Client: What is the target?

Consultant: It is invasion protein IalB, which is involved in pathogenesis, or possibly one domain of it.

Client: Where does the binder sit?

Consultant: On a face of strands and their adjoining loops. The binder is a 66-residue minibinder whose first helix makes most of the contacts. All structures and outcomes here are computed, with no experiment behind them.

Client: These are the sequences.

Target: MPRISRHLSYLLLPLCLTLAGAVSATNFNTSEVQTHGAWHSLALSLGDERHWRAIEAESYSDSILSVNATTGVCDLPWLELRIELEAYQDESRTVNVVPADLRVDEATIHSGRAEFVTERGDRGFYVHFQLEQQALLLEEMRTGETLRLRLMRGEDDPWFMTFSLDGADAAIARMSQRCAAASLQAP

Starting binder: MIEALEYYAKSLDRQTRRMARFRLKLKRLKEEYGGEKSLMELMEEAREEQKPDDEEEEEEEEEEEE

A model of the two together, with the target as the first chain:
């Protein structure tokens, strides 16, 4: 069971809300934003840390699908779904892990697991995927039109989502190209 | 630039760092054991090597506050 324990020290300091909170959590600088149909590509930076992102934020008003790569590990990108919650979360934890099916158009169904995660101080409900052939799925996303997801929250409780892949090729290609270029400059 | 995109990027900071660290661990394991173990086995090992979520979050907050 991941993350059951939560340290209690924060509950005993009511004054910590006054001045110490003035120092916000580290935020990445967003730059190099380009639009590619229904997708966008962008860079995140803070000091030497660089991450590259391709996102689809048009199919659902509260959800963003992204493909992400980190300088230094550009060959291991990851797919992420972020769903906006009504409230900021109190804990960073894995909430659930469920069966998931992903499919581009009429290509082969990718069956695996989806991990749902919250982050303390964040309104995001994050979904990460455990897939045997994620690289193939990402390549299919670059050549297809629609990505469909089925997330099994219970035996008879499937959740279906559909995302556009219009512009995904260009966005993901740019993410990959920029990540690789930056990695050639890293120590 | 679209304000929703800026908000989304900002809201993902901790998750992005957590996943980046996971990918760095996975890359190391692939370089050492990739010919002997499947990707799924290496992913499970990388998850086991990762710090507990609470511990990582506390370290990041302490570093940023200093």

If we swap in Q15I, M19N and K27L, does the binder hold on any differently?

Consultant: Yes, its predicted hold weakens. Binder position 15 gives up hydrogen bonds to target E119 and H128, and position 27 loses its salt bridge to target D75. N19 gains a hydrogen bond to target H128, but the pose shifts.

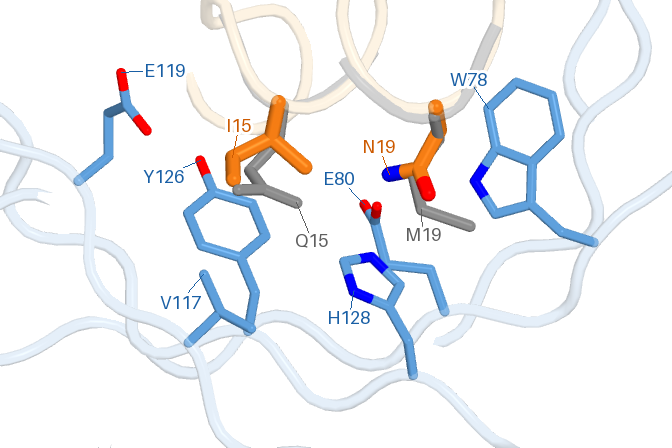
Q15I and M19N near target W78, E119, Y126 and H128, with old side chains gray, new ones orange and target residues blue. Dashes in these pictures mark polar contacts in a single prediction; the discussion ignores those that don't recur across predictions.

Client: Is the R17K, M19F, E58R variant going to bind worse?

Consultant: Yes, far worse in the prediction. Binder R17 normally pairs with target E49, and M19 rests against target W78 and H128. The variant finds no reliable placement, so its contacts cannot explain the drop.

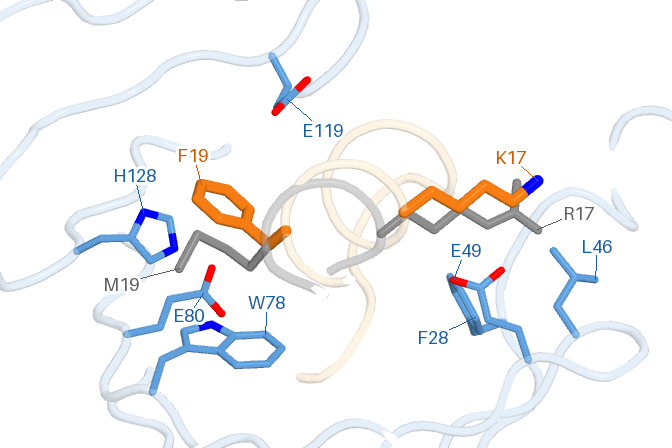
R17K and M19F near target F28, E49, W78 and H128.

Client: Give me a call on Y7K, D13M and E58L: keep, cut or indifferent?

Consultant: Keep; predicted binding improves greatly, making this the best design so far. Binder D13 hydrogen-bonds to the backbone of target N27 and F28. M13 instead lies against both and reaches T26 and L46, plausibly suiting this partly greasy patch. K7 loses tyrosine's hydrogen bond to target E84 and sits near the like-charged R123, while position 58 stays clear of the target.

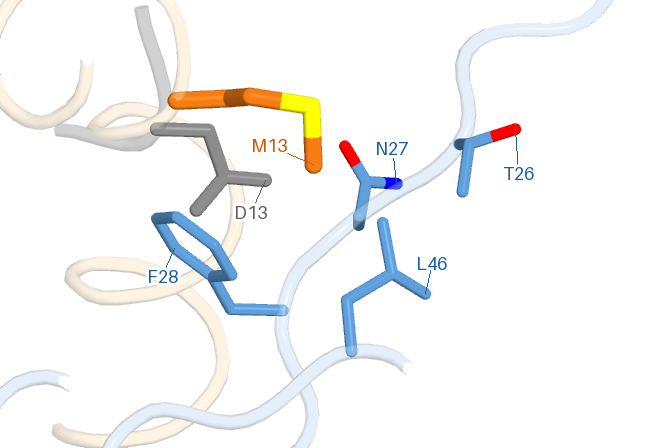
D13M beside target T26, N27, F28 and L46.

Client: Would K7Y, M13D and E31K outcompete the best design so far?

Consultant: No, the variant is predicted to lose. Binder Y7 recovers its bond to target E84, but D13 lets go of target N27 and L46. Position 31 makes no lasting contact either way.

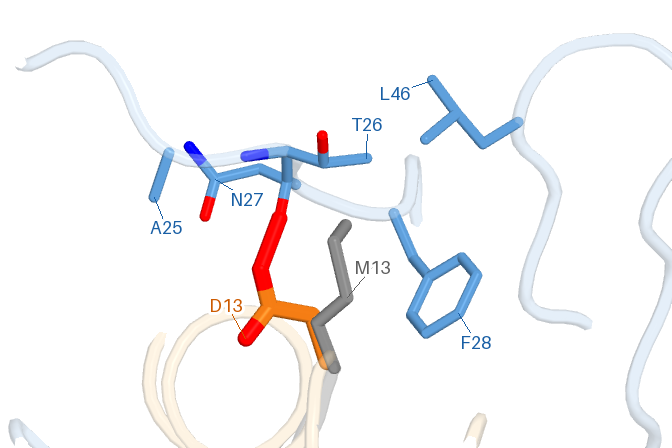
M13D beside target T26, N27, F28 and L46.

Client: Do T16G, A20P and M40I change the hold?

Consultant: Yes, the modelled hold is far weaker, in a different pose. Binder T16 touches target F28 and H51 and hydrogen-bonds to R53; glycine keeps only a new backbone bond to E80. P20 moves from target T70 to W78, and I40 leaves target E132. Glycine and proline may both unsettle the helix.

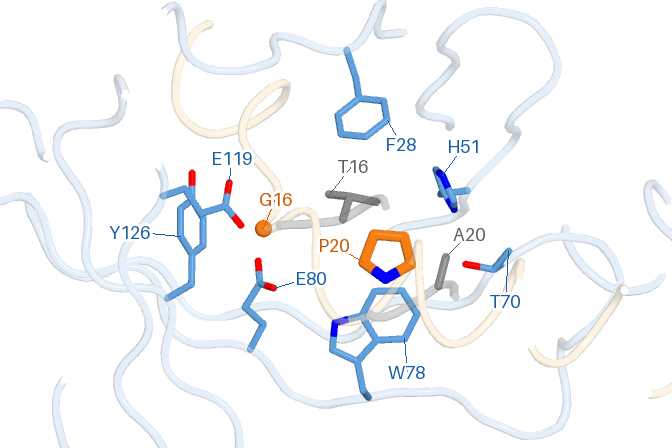
T16G and A20P near target F28, H51, T70, W78 and E80.

Client: Will Q15N, L24K and E57K bind worse?

Consultant: No, they are predicted to bind better, giving a new best design so far. The shorter binder N15 retains hydrogen bonds to target E80 and H128, and K24 still touches target V73. K57, where glutamate has no stable partner in the preceding design, bonds to the backbone of target S92. Any of the three could contribute.

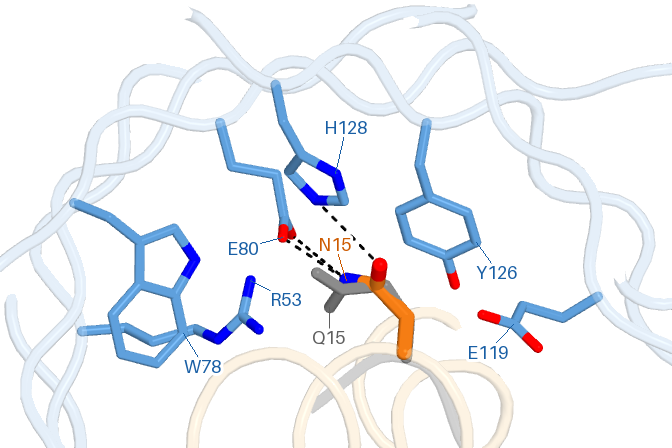
Q15N near target E80, E119, Y126 and H128.

Client: Keep or cut Y8G, M13D and L39R?

Consultant: Cut; computed binding worsens. Binder Y8 hydrogen-bonds to target R53 and lies across I55, I64 and R82, all lost with glycine. D13 gives up target T26 and L46. Position 39 only grazes target E132, before and after.

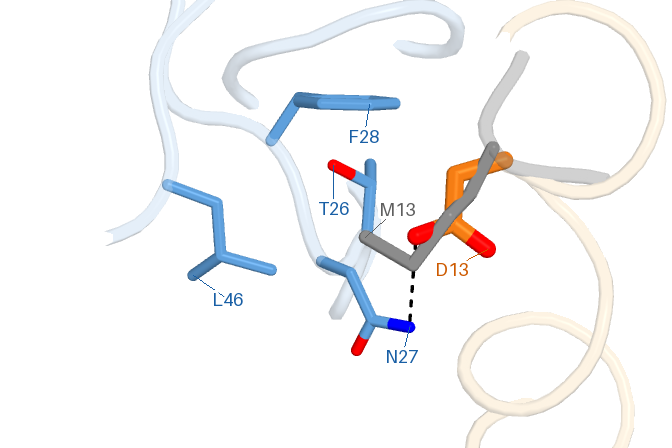
M13D next to target T26, N27, F28 and L46.

Client: Would K10G, R18E and K27L outcompete the best design so far?

Consultant: No, they are expected to lose by a wide margin. Binder R18 pairs with target E119, whereas E18 sets acid against acid. L27 still touches target V73 and L76 but cannot pair with D75, and G10 only brushes target N27, where lysine makes fuller contact.

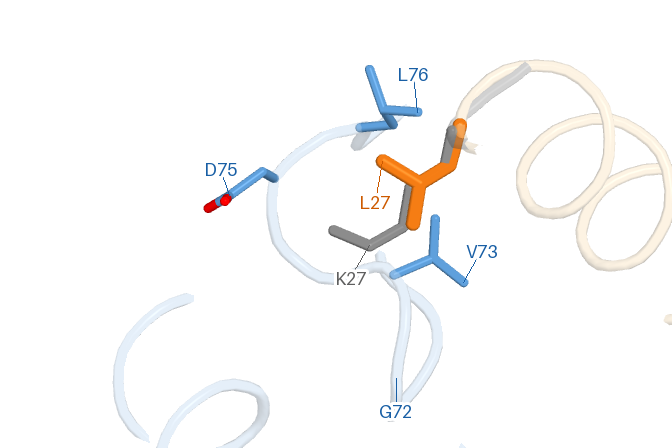
K27L beside target V73, D75 and L76.

Client: With M13D, R23Y and E60A, is the hold any different?

Consultant: Yes, it loosens in the prediction. Binder R23 donates hydrogen bonds to the backbone of target L76 and P77; tyrosine keeps only the contact with W78. A60 loses a salt bridge to target R120, and D13 again misses target L46.

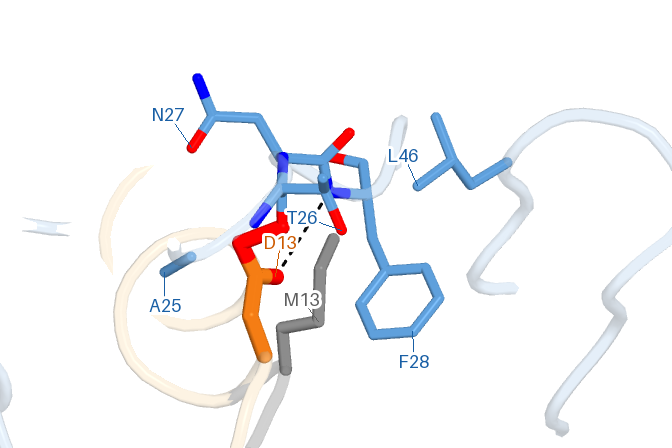
M13D alongside target T26, N27, F28 and L46.

Client: Is the Y8H, M13D, E64L variant going to bind worse?

Consultant: Yes, worse as modelled. Binder H8 keeps target I64 and R82 but loses R53 and I55, perhaps through shorter reach. D13 bonds to the backbone of target N27 yet leaves T26 and L46. Binder position 64 stays off the target.

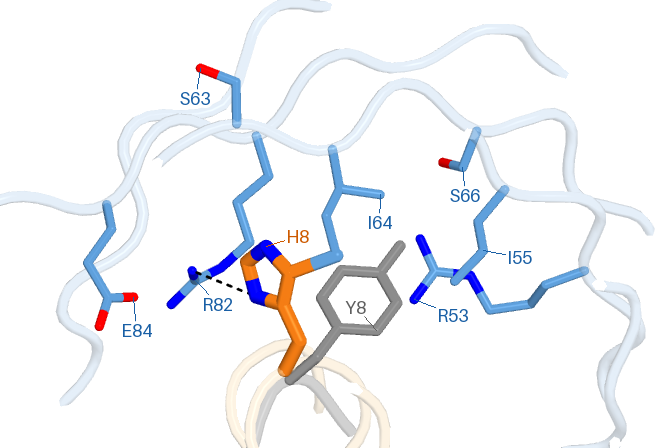
Y8H near target R53, I55, I64 and R82.

Client: What is your call on S11I, R14Q and R23W?

Consultant: Cut; predicted binding falls sharply. Binder I11 lacks the hydroxyl that bonds to target R82. Q14 preserves the bond to target R120's backbone, though it packs less. W23 touches target L76, W78 and Q134, but arginine's backbone bonds are gone, suggesting bulk is a poor substitute.

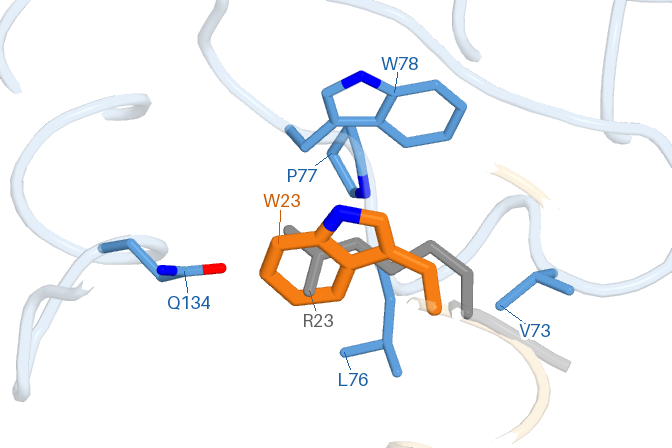
R23W near target L76, P77, W78 and Q134.

Client: Could Y8G, R23Y and M40E beat the best design so far?

Consultant: No, the variant plausibly loses, going by the prediction. Binder G8 vacates the patch around target I55 and I64, and Y23 drops the bonds to the target's L76 and P77 backbone. E40 replaces methionine's contact with target E132 with a likely repulsion.

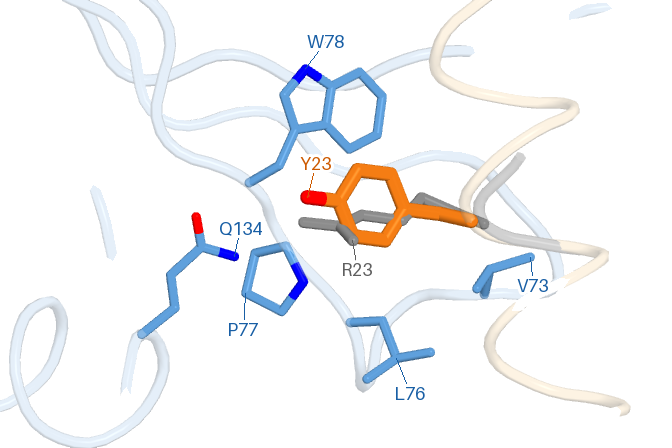
R23Y near target L76, P77 and W78.

Client: If we swap in E6D, A20D and R23E, does the hold change?

Consultant: Yes, the computed hold is much weaker, and the pose shifts. Binder D20 puts an acid near target E49, where alanine sits neatly on T70. E23 leaves the target's loop backbone, bonding instead to H51, T70, W78 and R53, so new bonds alone do not ensure a gain. D6 loses a faint touch on target T30.

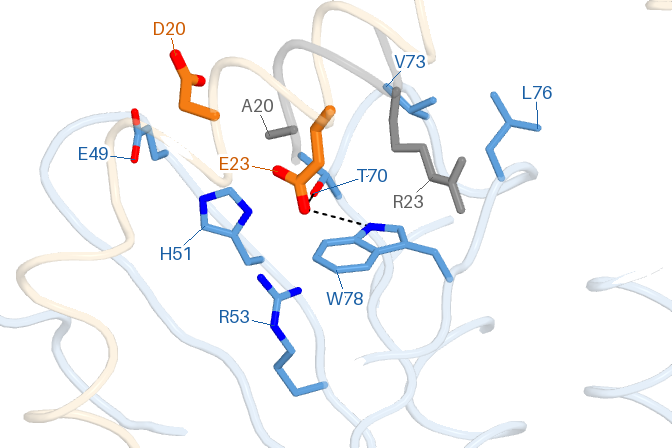
R23E and A20D near target E49, H51, R53, T70 and W78.

Client: Will K24Y, E60Q and E64R bind worse?

Consultant: No, about equally in the prediction, so the best design so far stays. Binder Y24 keeps target V73, adds G72 and bonds to T71's backbone, while Q60 loses the salt bridge to target R120. These may offset each other. Binder R64 finds no partner.

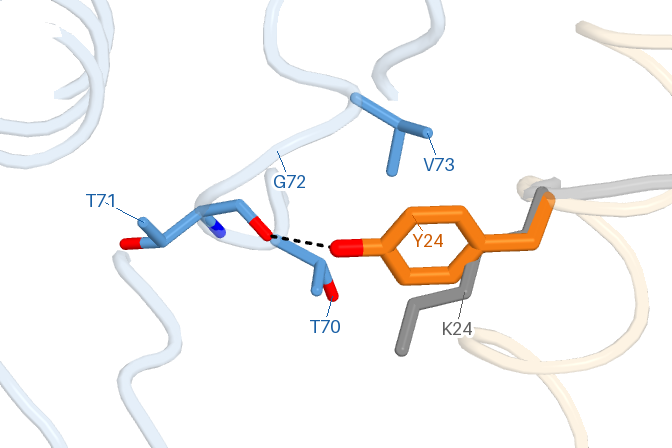
K24Y beside target T71, G72 and V73.

Client: Keep, cut or indifferent on Y8G, R23Y and K57E?

Consultant: Cut; modelled binding declines. Binder G8 manages a backbone bond to target R53 but none of the ring's packing. Y23 touches target L76 and W78 without arginine's hydrogen bonds. E57 trades target S92 for a salt bridge with R120.

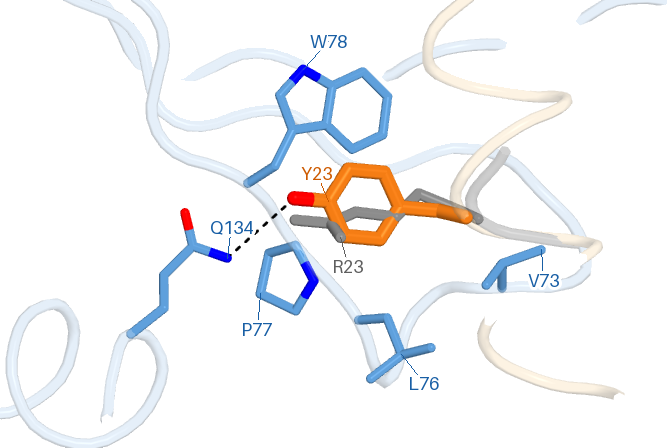
R23Y beside target V73, L76, P77 and W78.

Client: Would M13W, K27T and K30F outcompete the best design so far?

Consultant: No, they are predicted to lose. Binder W13 touches target T26 and F28 but misses N27 and L46, so methionine's flexibility may matter more than size. T27 loses the salt bridge to target D75, and F30 loses a light touch on target L76.

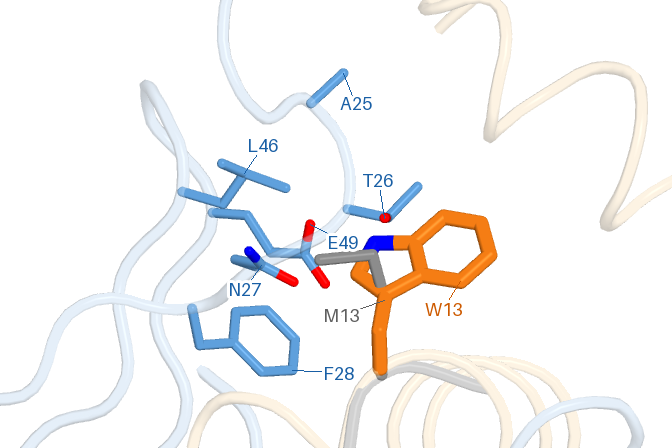
M13W near target T26, N27, F28 and L46.

Client: Which design is best overall?

Consultant: The one combining Y7K, D13M and E58L with Q15N, L24K and E57K. It is predicted to bind far better than the start, with a confidently modelled interface.

Final binder: MIEALEKYAKSLMRNTRRMARFRKKLKRLKEEYGGEKSLMELMEEAREEQKPDDEEKLEEEEEEEE

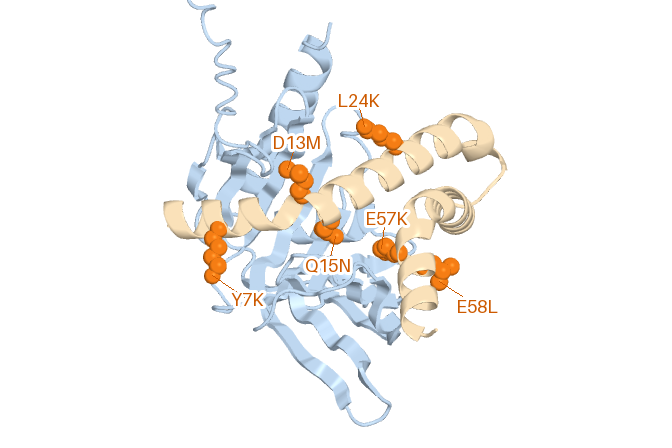
The whole final complex, with the target pale blue, the binder pale orange and side chains that differ from the start as orange spheres.

Client: So what does this target want?

Consultant: Every variant combines swaps, so single-position lessons are inferences. The predictions favor an intact first helix, with binder Y8 spanning target R53, I55, I64 and R82, and a flexible, greasy M13 reaching target F28 and L46. They favor polar S11, N15 and T16 for target R82, E80/H128 and R53, plus M19 against target W78 and a small A20 on target T70.

They also favor binder R17, R18 and K27 opposite target E49, E119 and D75, and R23 bonding to the target's L76 and P77 backbone. Positions 24, 60 and 64 look more tolerant. The swaps to avoid are glycine or proline in the contact helix, histidine at 8, aspartate or tryptophan at 13, aromatics or glutamate at 23, and acids facing the target's glutamates.